# Nanobody mutations at a glutaredoxin surface

The site on this glutaredoxin domain-containing protein from Heyndrickxia oleronia mixes positively charged lysines, nonpolar side chains and exposed loop backbone. A binder has to cover the nonpolar surface while compensating the charged and polar groups for the water they lose. All structures and binding changes described here are computed from predicted interfaces, and none is measured.

Target sequence: MKITVYSSDTCPHCVSLKKWLKNNQIDYIEKNVKKAKFAEELQNKGIKVIPYMTIEDENTKEVDSFVGFNPKILAERLL

Starting nanobody: EVQLVESGGGQVETGGSLRLSCQASGSNFREADFAWFRQRPGKEREFVATIERGGDSTTYGSSVKGRFTISRDNAKSTVYLQMNSLKPEDTAVYYCYAIEGTRLSWGQGTQVTVSS

Folding the sequences together gives this model.
């Protein structure tokens, strides 16, 4: 399972999401949207709100995506 | 929600200069980070320059460093891109980009055409 989070350091919901992931011992890759490559990735996906999180199954390559921070939905999906 | 409107594009000769403006409205301008991106014909958008809130931290793409300068005027809620020593490969649509809290915003773009 590969988890990726698009975020910024000054985004309160991004801080809450990263804290929630750490508290639940869930590893993730952070993509800071101040970097051009990651800003362009989100623009190409039409995503205008952070945090944006993806969960990729490494075997099937199936990808789920989540916008914002909803701990109830994330707990159901990941815990 | 921030609204971004670019202006100052046009046609200019090789070696010339242009100044682009990005007017931000409906936002807390002082708390936002801004950037310029461009899209050259047939290419994906690419990074040009960024300026963080506070104005002191700037970064440039390698192809424009030394020729382009990003700046901001908090009183006018405006971000600028001064483009000097322009080349034909600088021909592109230039886009303003803002990060404000959880929101990412893009302007509509302004065309810059550099003729030889």
């Amino acid at each position: 399972m590969k988890i990726t989070v698009y975020s910024s350091d000054t985004c309160p919901h991004c801080v809450s999401l990263k804290k929630w992931l750490k508290n639940n011992q869930i590893d993730y890759i952070e993509k800071n949207v101040k970097k051009a490559k990651f800003a362009e990735e989100l623009q190409n996906k039409g995503i205008k709100v952070i945090p944006y999180m993806t969960i990729e199954d490494e075997n099937t390559k199936e990808v789920d995506s989540f916008v914002g921070f909803n701990p109830k939905i994330l707990a159901e999906r990941l815990l | 929600e921030v609204q971004l409107v670019e202006s100052g594009g046009g046609q200019v000769e090789t070696g010339g200069s242009l100044r682009l403006s990005c007017q931000a409205s409906g936002s807390n301008f002082r708390e936002a980070d801004f950037a310029w991106f461009r899209q050259r014909p047939g290419k994906e958008r690419e990074f040009v320059a960024t300026i963080e809130r506070g104005g002191d931290s700037t970064t440039y793409g390698s192809s424009v460093k030394g020729r382009f300068t990003i700046s901001r005027d908090n009183a006018k809620s405006t971000v600028y891109l001064q483009m000097n020593s322009l080349k034909p490969e600088d021909t592109a649509v230039y886009y303003c980009y803002a990060i404000e809290g959880t929101r990412l915003s893009w302007g509509q773009g302004t065309q810059v055409t550099v003729s030889s």

Numbering is sequential along each chain and follows no antibody scheme. In the starting model, binder Asp33 (CDR1) and Glu52 (CDR2) form salt bridges with target Lys34. The binder's CDR3 loop, including positions 97 to 104, covers target Val33 and pairs with the backbone of target Lys48 and Ile50. Every mutation is in the binder, and each design derives from the template, the best design so far, which is initially the starting nanobody.

1. Ile99Phe + Gly101Phe + Thr102Ser alters CDR3. Ile99 rests on target Val33 and Lys34, Gly101 grazes target Ser8, Cys11 and Ile50, and Thr102 contacts target Cys11 and His13. The design is predicted to bind more weakly. It has no reliable bound model, so contacts cannot explain the loss.

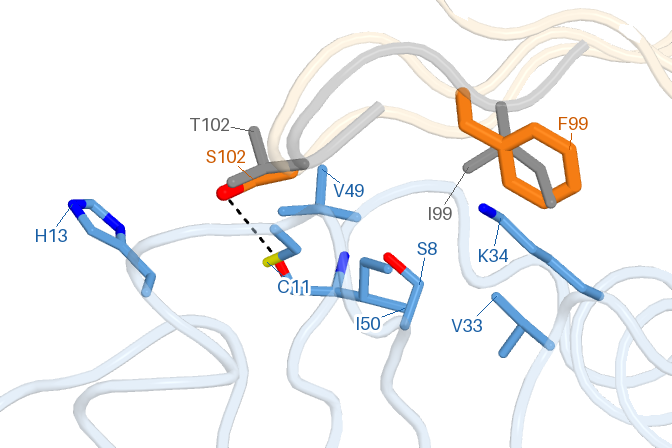
Thr102Ser and Ile99Phe near target Cys11, His13, Val33 and Lys34, with old side chains gray, new ones orange and target residues blue. Throughout, dashed lines are the polar contacts of just the one model drawn; a bond that most other predictions lack is treated as absent in the text.

2. Ile99Phe + Gly101Phe + Leu104Val combines the same phenylalanines with a shortening of Leu104, which lies against target Lys48 and Ile50. The calculation strongly disfavors it and leaves its placement uncertain. One possibility is that a ring cannot fit where glycine approaches the target.

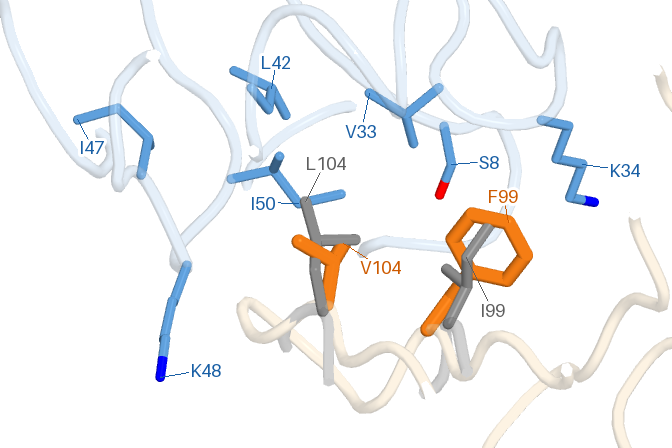
Leu104Val and Ile99Phe with target Val33, Lys34, Lys48 and Ile50.

3. Asp33Gly + Tyr97Trp + Gly101Met replaces a salt-bridge partner of target Lys34, the loop glycine, and Tyr97, which touches target Ala39 and hydrogen-bonds to the backbone of target Val33. The set is computed to be unfavorable. No dependable pose emerges, but the missing carboxylate and hydroxyl could each cost a polar interaction.

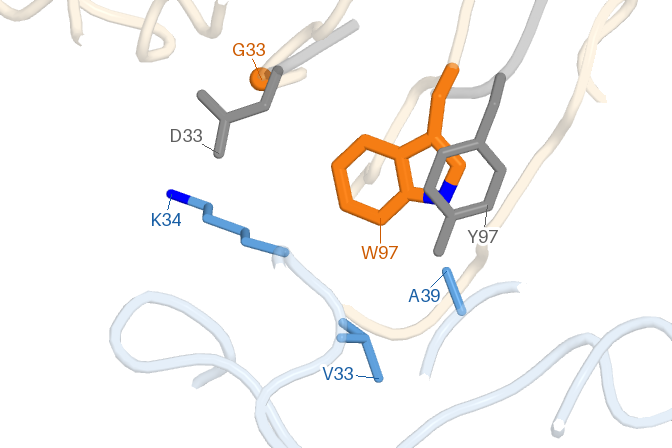
Tyr97Trp and Asp33Gly with target Val33, Lys34 and Ala39.

4. Ile99Arg + Thr102Ser + Leu104Val changes side chains that meet target Val33, Cys11 and Ile50, respectively. Binding is predicted to weaken greatly. The new contacts are uncertain, although arginine plausibly suits neither nonpolar target Val33 nor positively charged target Lys34.

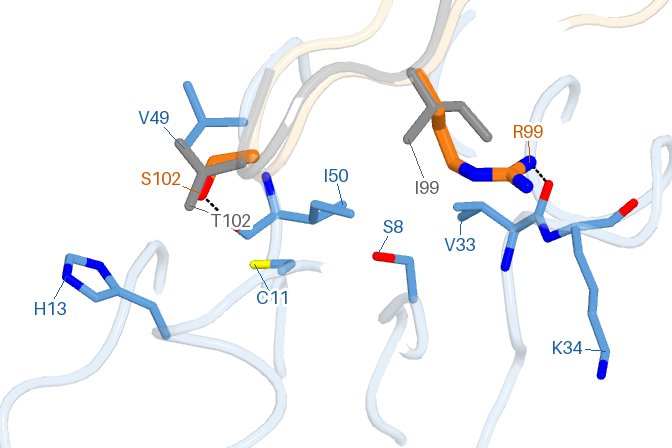
Thr102Ser and Ile99Arg near target Cys11, His13, Val33 and Lys34.

5. Tyr97Leu + Gly101Asn + Leu104Ile removes the tyrosine bonded to target Val33, gives the glycine a polar side chain and reshapes the leucine on target Ile50. This is computed to be highly unfavorable, with no clear docking. Leucine at 97 cannot donate a side-chain hydrogen bond, which may contribute.

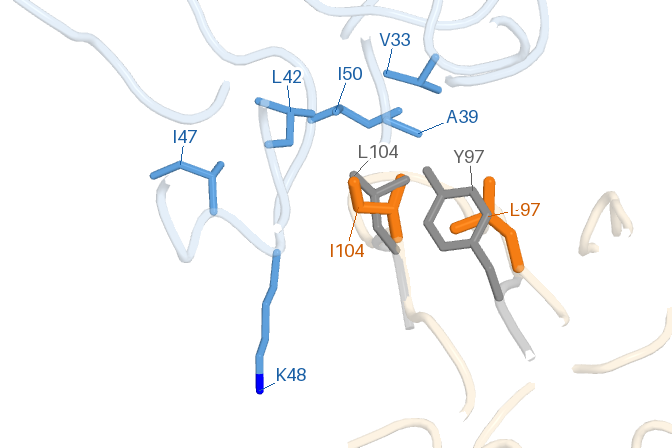
Leu104Ile and Tyr97Leu with target Val33, Ala39, Lys48 and Ile50.

6. Asp33His + Tyr97Thr + Leu104Val exchanges residues facing target Lys34, Ala39 and Ile50. The design is predicted to bind much more weakly and cannot be placed reliably. Histidine lacks aspartate's negative charge, and threonine is probably too short to stand in for tyrosine.

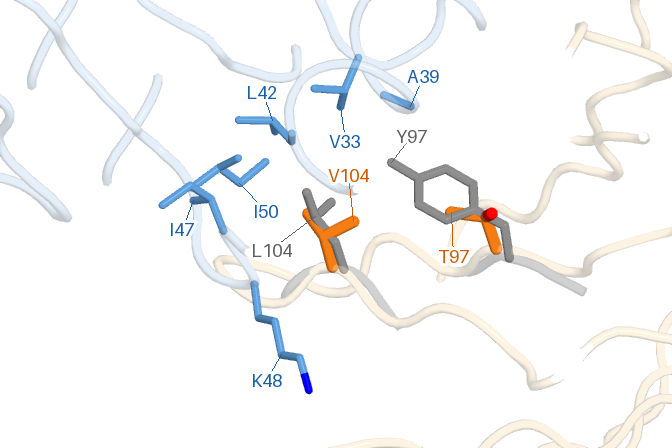
Leu104Val and Tyr97Thr with target Val33, Ala39, Lys48 and Ile50.

7. Arg53Gln + Ile99Asp + Thr102Trp alters a CDR2 arginine that brushes target Thr10, along with the residues on target Val33 and Cys11. It is strongly disfavored by the calculation. The geometry is unresolved, but a carboxylate against nonpolar surface and a bulky indole at 102 are both plausible costs.

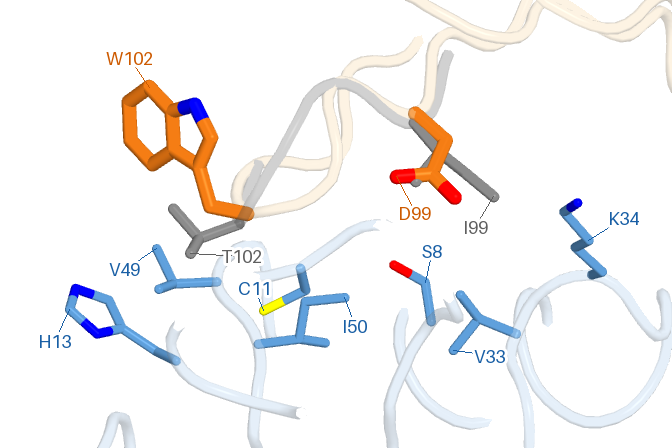
Thr102Trp and Ile99Asp near target Cys11, His13, Val33 and Lys34.

8. Ile99Leu + Gly101Ser + Leu104Val makes conservative changes over target Val33, Ser8 and Ile50. Together they are predicted to weaken binding, and no trustworthy pose results. Position 101 may need glycine's small size or backbone freedom, though its effect is not isolated.

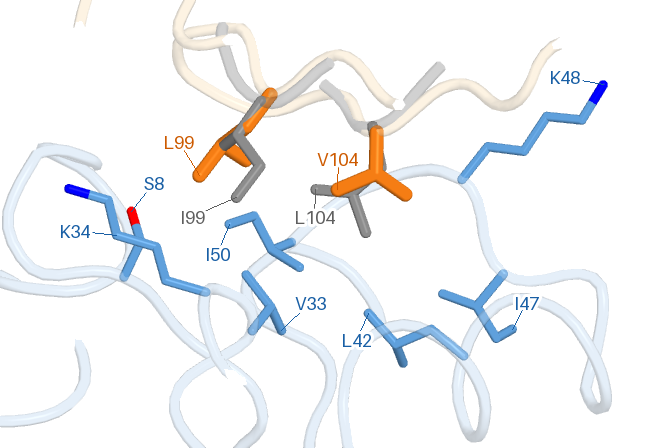
Leu104Val and Ile99Leu with target Ser8, Val33, Lys34 and Ile50.

9. Glu52Ser + Thr102Ser + Arg103Leu replaces an acid paired with target Lys34, the threonine on target Cys11 and His13, and an arginine skimming target Lys48 and Val49. Predicted binding is about unchanged, and the template stays. Ser52 has no steady contact. Ser102 loses threonine's packing, keeps its backbone pairing with target Ile50 and adds a side-chain hydrogen bond to that backbone. Either the Glu52 salt bridge matters little or gains offset its loss.

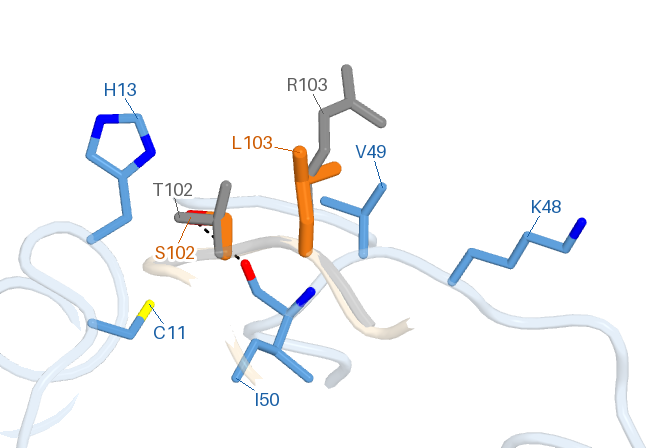
Thr102Ser and Arg103Leu with target Cys11, His13, Lys48, Val49 and Ile50.

10. Tyr97Thr + Ile99Val + Leu104Tyr shrinks the residues contacting target Val33 and enlarges the one on target Lys48 and Ile50. The computed effect is very unfavorable. Without a credible pose, lost coverage at 97 and 99 and crowding at 104 remain conjectures.

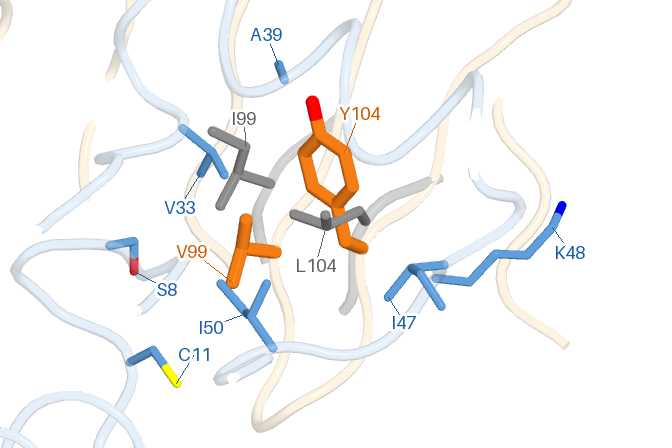
Leu104Tyr and Ile99Val near target Val33, Ile47, Lys48 and Ile50.

11. Asp33Phe + Arg103Glu + Leu104Asp removes an acid beside target Lys34 and introduces acids at positions touching target Lys48. Much weaker binding is predicted, with no settled pose. Despite the nearby lysine, aspartate at 104 probably makes a poor neighbor for nonpolar target Ile50.

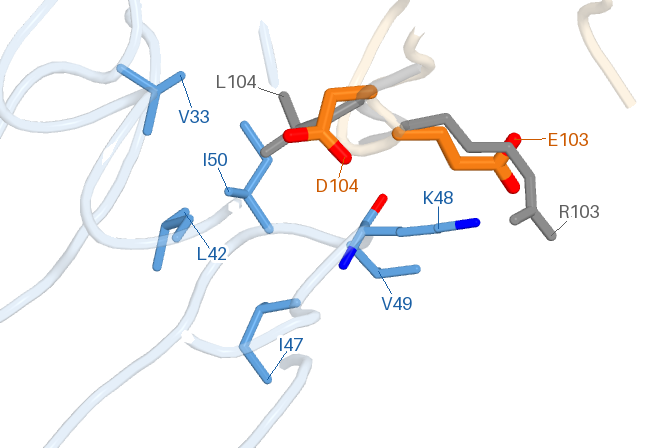
Leu104Asp and Arg103Glu, laid onto the template's pose, with target Lys48, Val49 and Ile50.

12. Tyr97Ile + Ile99Tyr + Thr102Phe takes away the ring on target Ala39 and adds rings at positions contacting target Val33 and Cys11. The calculation disfavors this heavily. New contacts cannot be assigned, but loss of the Tyr97 hydrogen bond and excess bulk at 102 may both count.

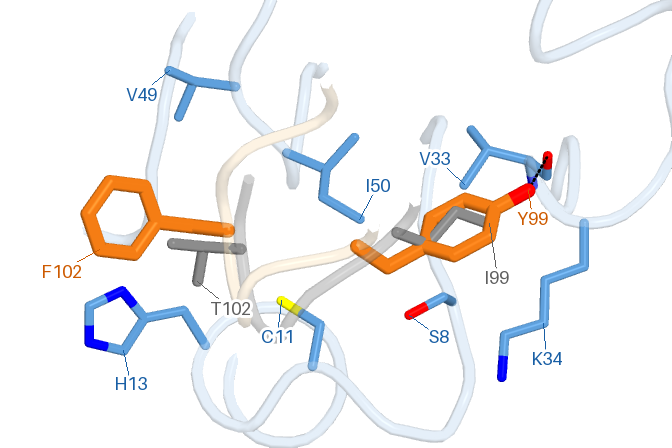
Thr102Phe and Ile99Tyr near target Cys11, His13, Val33 and Lys34.

13. Asp33Ser + Glu52Trp + Ile99Thr replaces both acids paired with target Lys34 and the isoleucine lying against it. These mutations are predicted to weaken binding sharply. The pose is uncertain, but the lysine presumably loses its charge partners while target Val33 loses nonpolar cover.

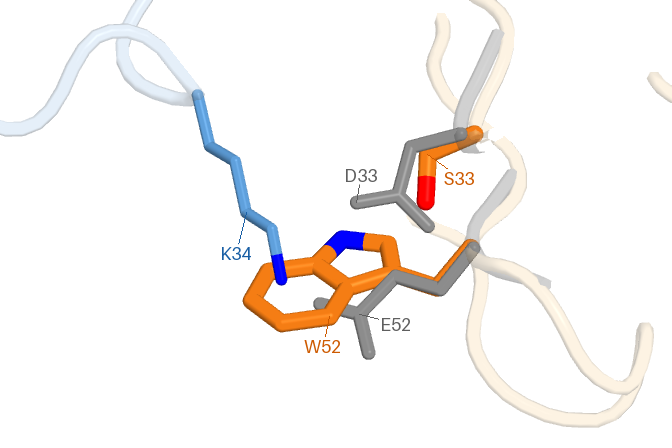
Glu52Trp and Asp33Ser, superimposed on the template's pose, with target Lys34.

14. Gly101Pro + Arg103Tyr + Leu104Arg changes the stretch running along target Lys48, Val49 and Ile50. It is computed to be strongly unfavorable and gives no reliable complex. Proline may distort the loop, and arginine at 104 may be repelled by target Lys48.

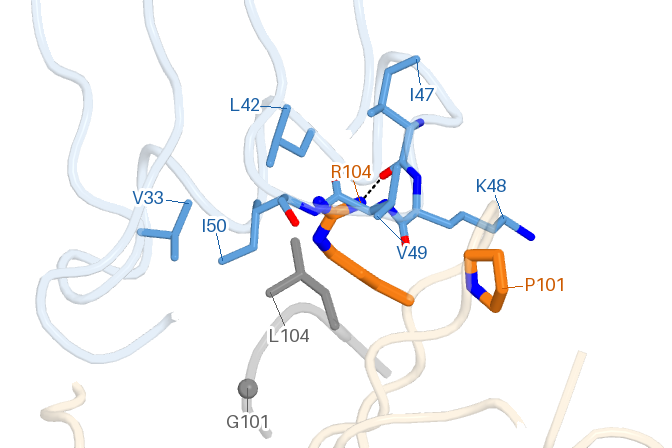
Leu104Arg and Gly101Pro with target Ile47, Lys48, Val49 and Ile50.

15. Asp33Glu + Thr102Ser + Arg103Asn lengthens the acid paired with target Lys34, trims the threonine on target Cys11 and His13, and replaces the arginine near target Lys48. The design is predicted to bind more tightly and becomes the template. Glu33 keeps the salt bridge and also lies against target Lys34, Ser102 again adds a hydrogen bond to the backbone of target Ile50, and Asn103 makes only glancing contact. Glutamate's longer reach may help, but no mutation can be credited alone.

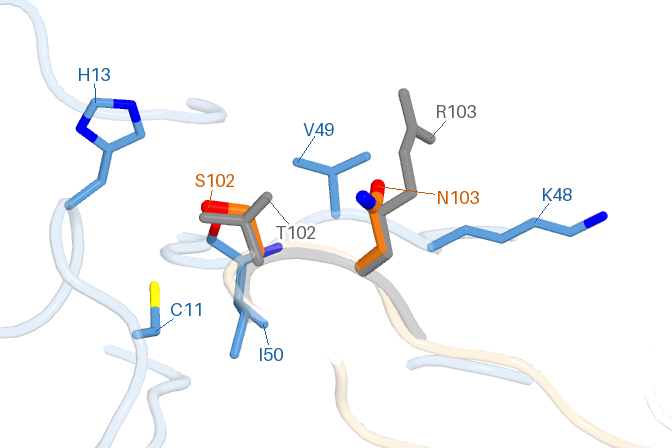
Thr102Ser and Arg103Asn with target Cys11, His13, Lys48, Val49 and Ile50.

16. Ile99Phe + Asn103Ile + Leu104Val replaces the isoleucine on target Val33, the asparagine grazing target Lys48 and Val49, and the leucine on target Lys48 and Ile50. It is strongly favored by the calculation, and all three mutations join the template. Phe99 covers target Val33 and Lys34, while Ile103 only brushes target Lys48. Val104 retains the backbone bond to target Lys48 and rests on target Ile50.

Elsewhere, binder Tyr97 moves its hydrogen bond from target Val33 to target Gln43, and binder Trp106 gains contact with target Gly46 and Ile47. Target Lys34 loses its packing with binder Glu33 and its salt bridge with binder Glu52. A larger residue at 99 with a smaller one at 104 may let the loop settle differently. Design 2 contains the same pair, so any benefit appears to depend on context, perhaps on keeping Gly101.

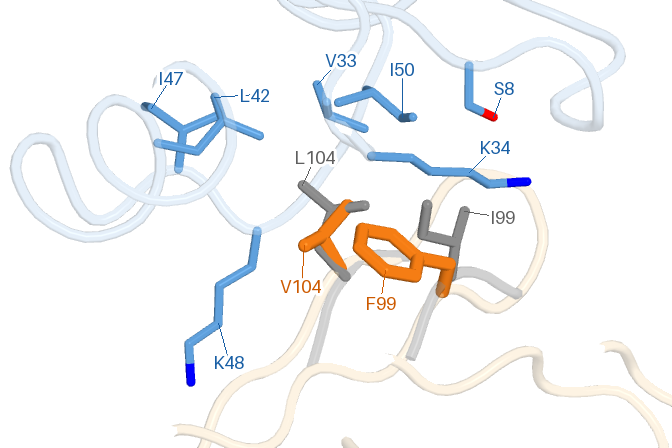
Leu104Val and Ile99Phe with target Val33, Lys34, Ile47, Lys48 and Ile50.

17. Phe99Ile + Ile103Leu + Val104Leu restores the original residues over target Val33 and Ile50 and swaps isomers beside target Lys48. The design is predicted to bind far more weakly. Ile99 makes only faint contact, although Leu104 regains packing with target Lys48. Binder Tyr97 returns to the backbone of target Val33, binder Trp106 trades target Gly46 for Ala39, and binder Phe37 leaves target Ala39. This reversal supports a joint role for Phe99 and Val104, with the caveat that position 103 also changes.

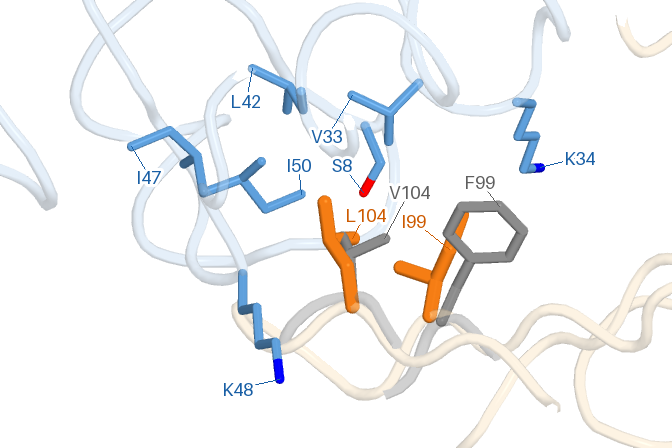
Val104Leu and Phe99Ile with target Val33, Lys34, Ile47, Lys48 and Ile50.

18. Gly101Lys + Ile103Thr + Val104Ser puts polar residues in place of the glycine near target Thr10 and Cys11, the isoleucine beside target Lys48 and the valine on target Ile50. The calculation finds this highly unfavorable and defines no firm pose. Lysine may crowd the loop, and serine probably covers target Ile50 poorly.

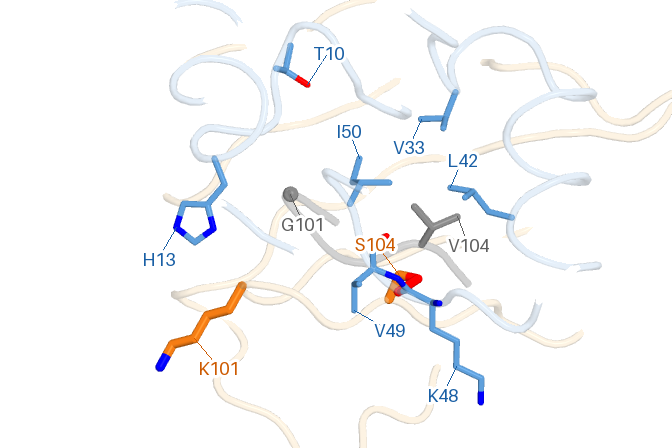
Val104Ser and Gly101Lys near target Thr10, His13, Lys48 and Ile50.

19. Glu33Asp + Ser102Phe + Val104Leu shortens the acid paired with target Lys34 and enlarges the serine and valine that contact target Ile50. A large loss of binding is predicted, with no dependable structure. Phenylalanine cannot supply serine's side-chain hydrogen bond, and its bulk may obstruct backbone pairing.

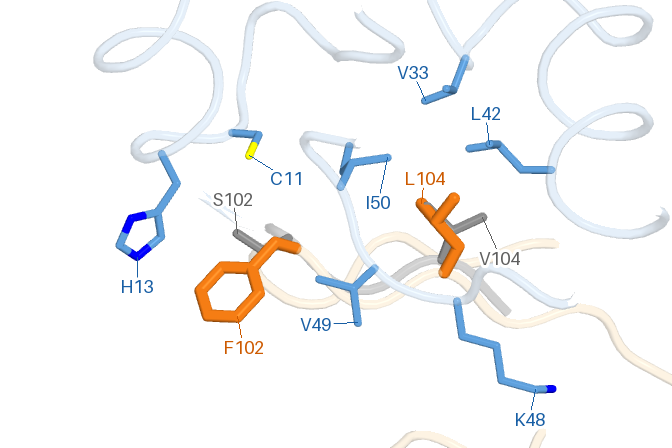
Ser102Phe and Val104Leu near target Cys11, His13, Lys48 and Ile50.

Design 16 is the best overall and carries Asp33Glu + Ile99Phe + Thr102Ser + Arg103Ile + Leu104Val relative to the start. It is predicted to bind much more tightly than the starting nanobody, with moderate confidence in its modelled interface.

Final sequence: EVQLVESGGGQVETGGSLRLSCQASGSNFREAEFAWFRQRPGKEREFVATIERGGDSTTYGSSVKGRFTISRDNAKSTVYLQMNSLKPEDTAVYYCYAFEGSIVSWGQGTQVTVSS

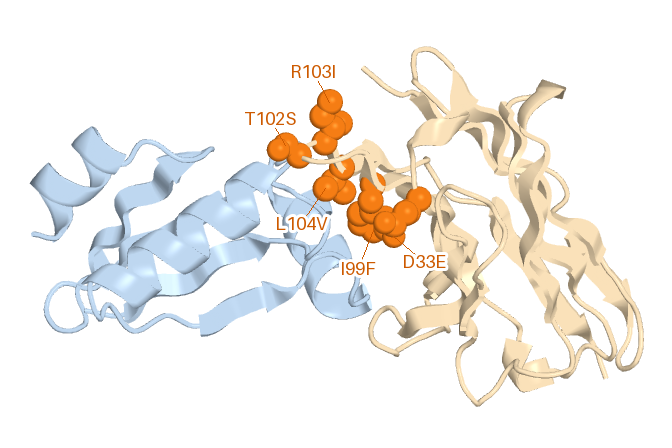
The final complex, with the target pale blue, the binder pale orange and side chains that differ from the start as orange spheres.

The predictions favor a binder whose CDR3 pairs with the backbone of target Lys48 and Ile50, using compact nonpolar valine at 104 and small, hydrogen-bonding serine at 102. They favor phenylalanine at 99 over target Val33 and Lys34, an acid at 33 (glutamate in the best design) to pair with that lysine, and tyrosine at 97 against target Ala39 and Gln43. Binder position 103 makes little contact, and the Glu52 salt bridge appears dispensable. The binder's framework completes the modelled interface: Glu1 pairs with target Lys48, Phe37 covers target Ala36 and Ala39, Arg45 meets target Glu40 and Gln43, and Trp106 lies against target Gln43 and Gly46 through Lys48.

The calculation disfavors every design that replaces binder Gly101 or Tyr97, removes the acid at 33, puts an aromatic ring at 102, or places a charged or polar side chain at 99 or 104. Because the mutations always come in groups, these preferences are inferred from combinations, and a substitution can fare differently when its neighbors change.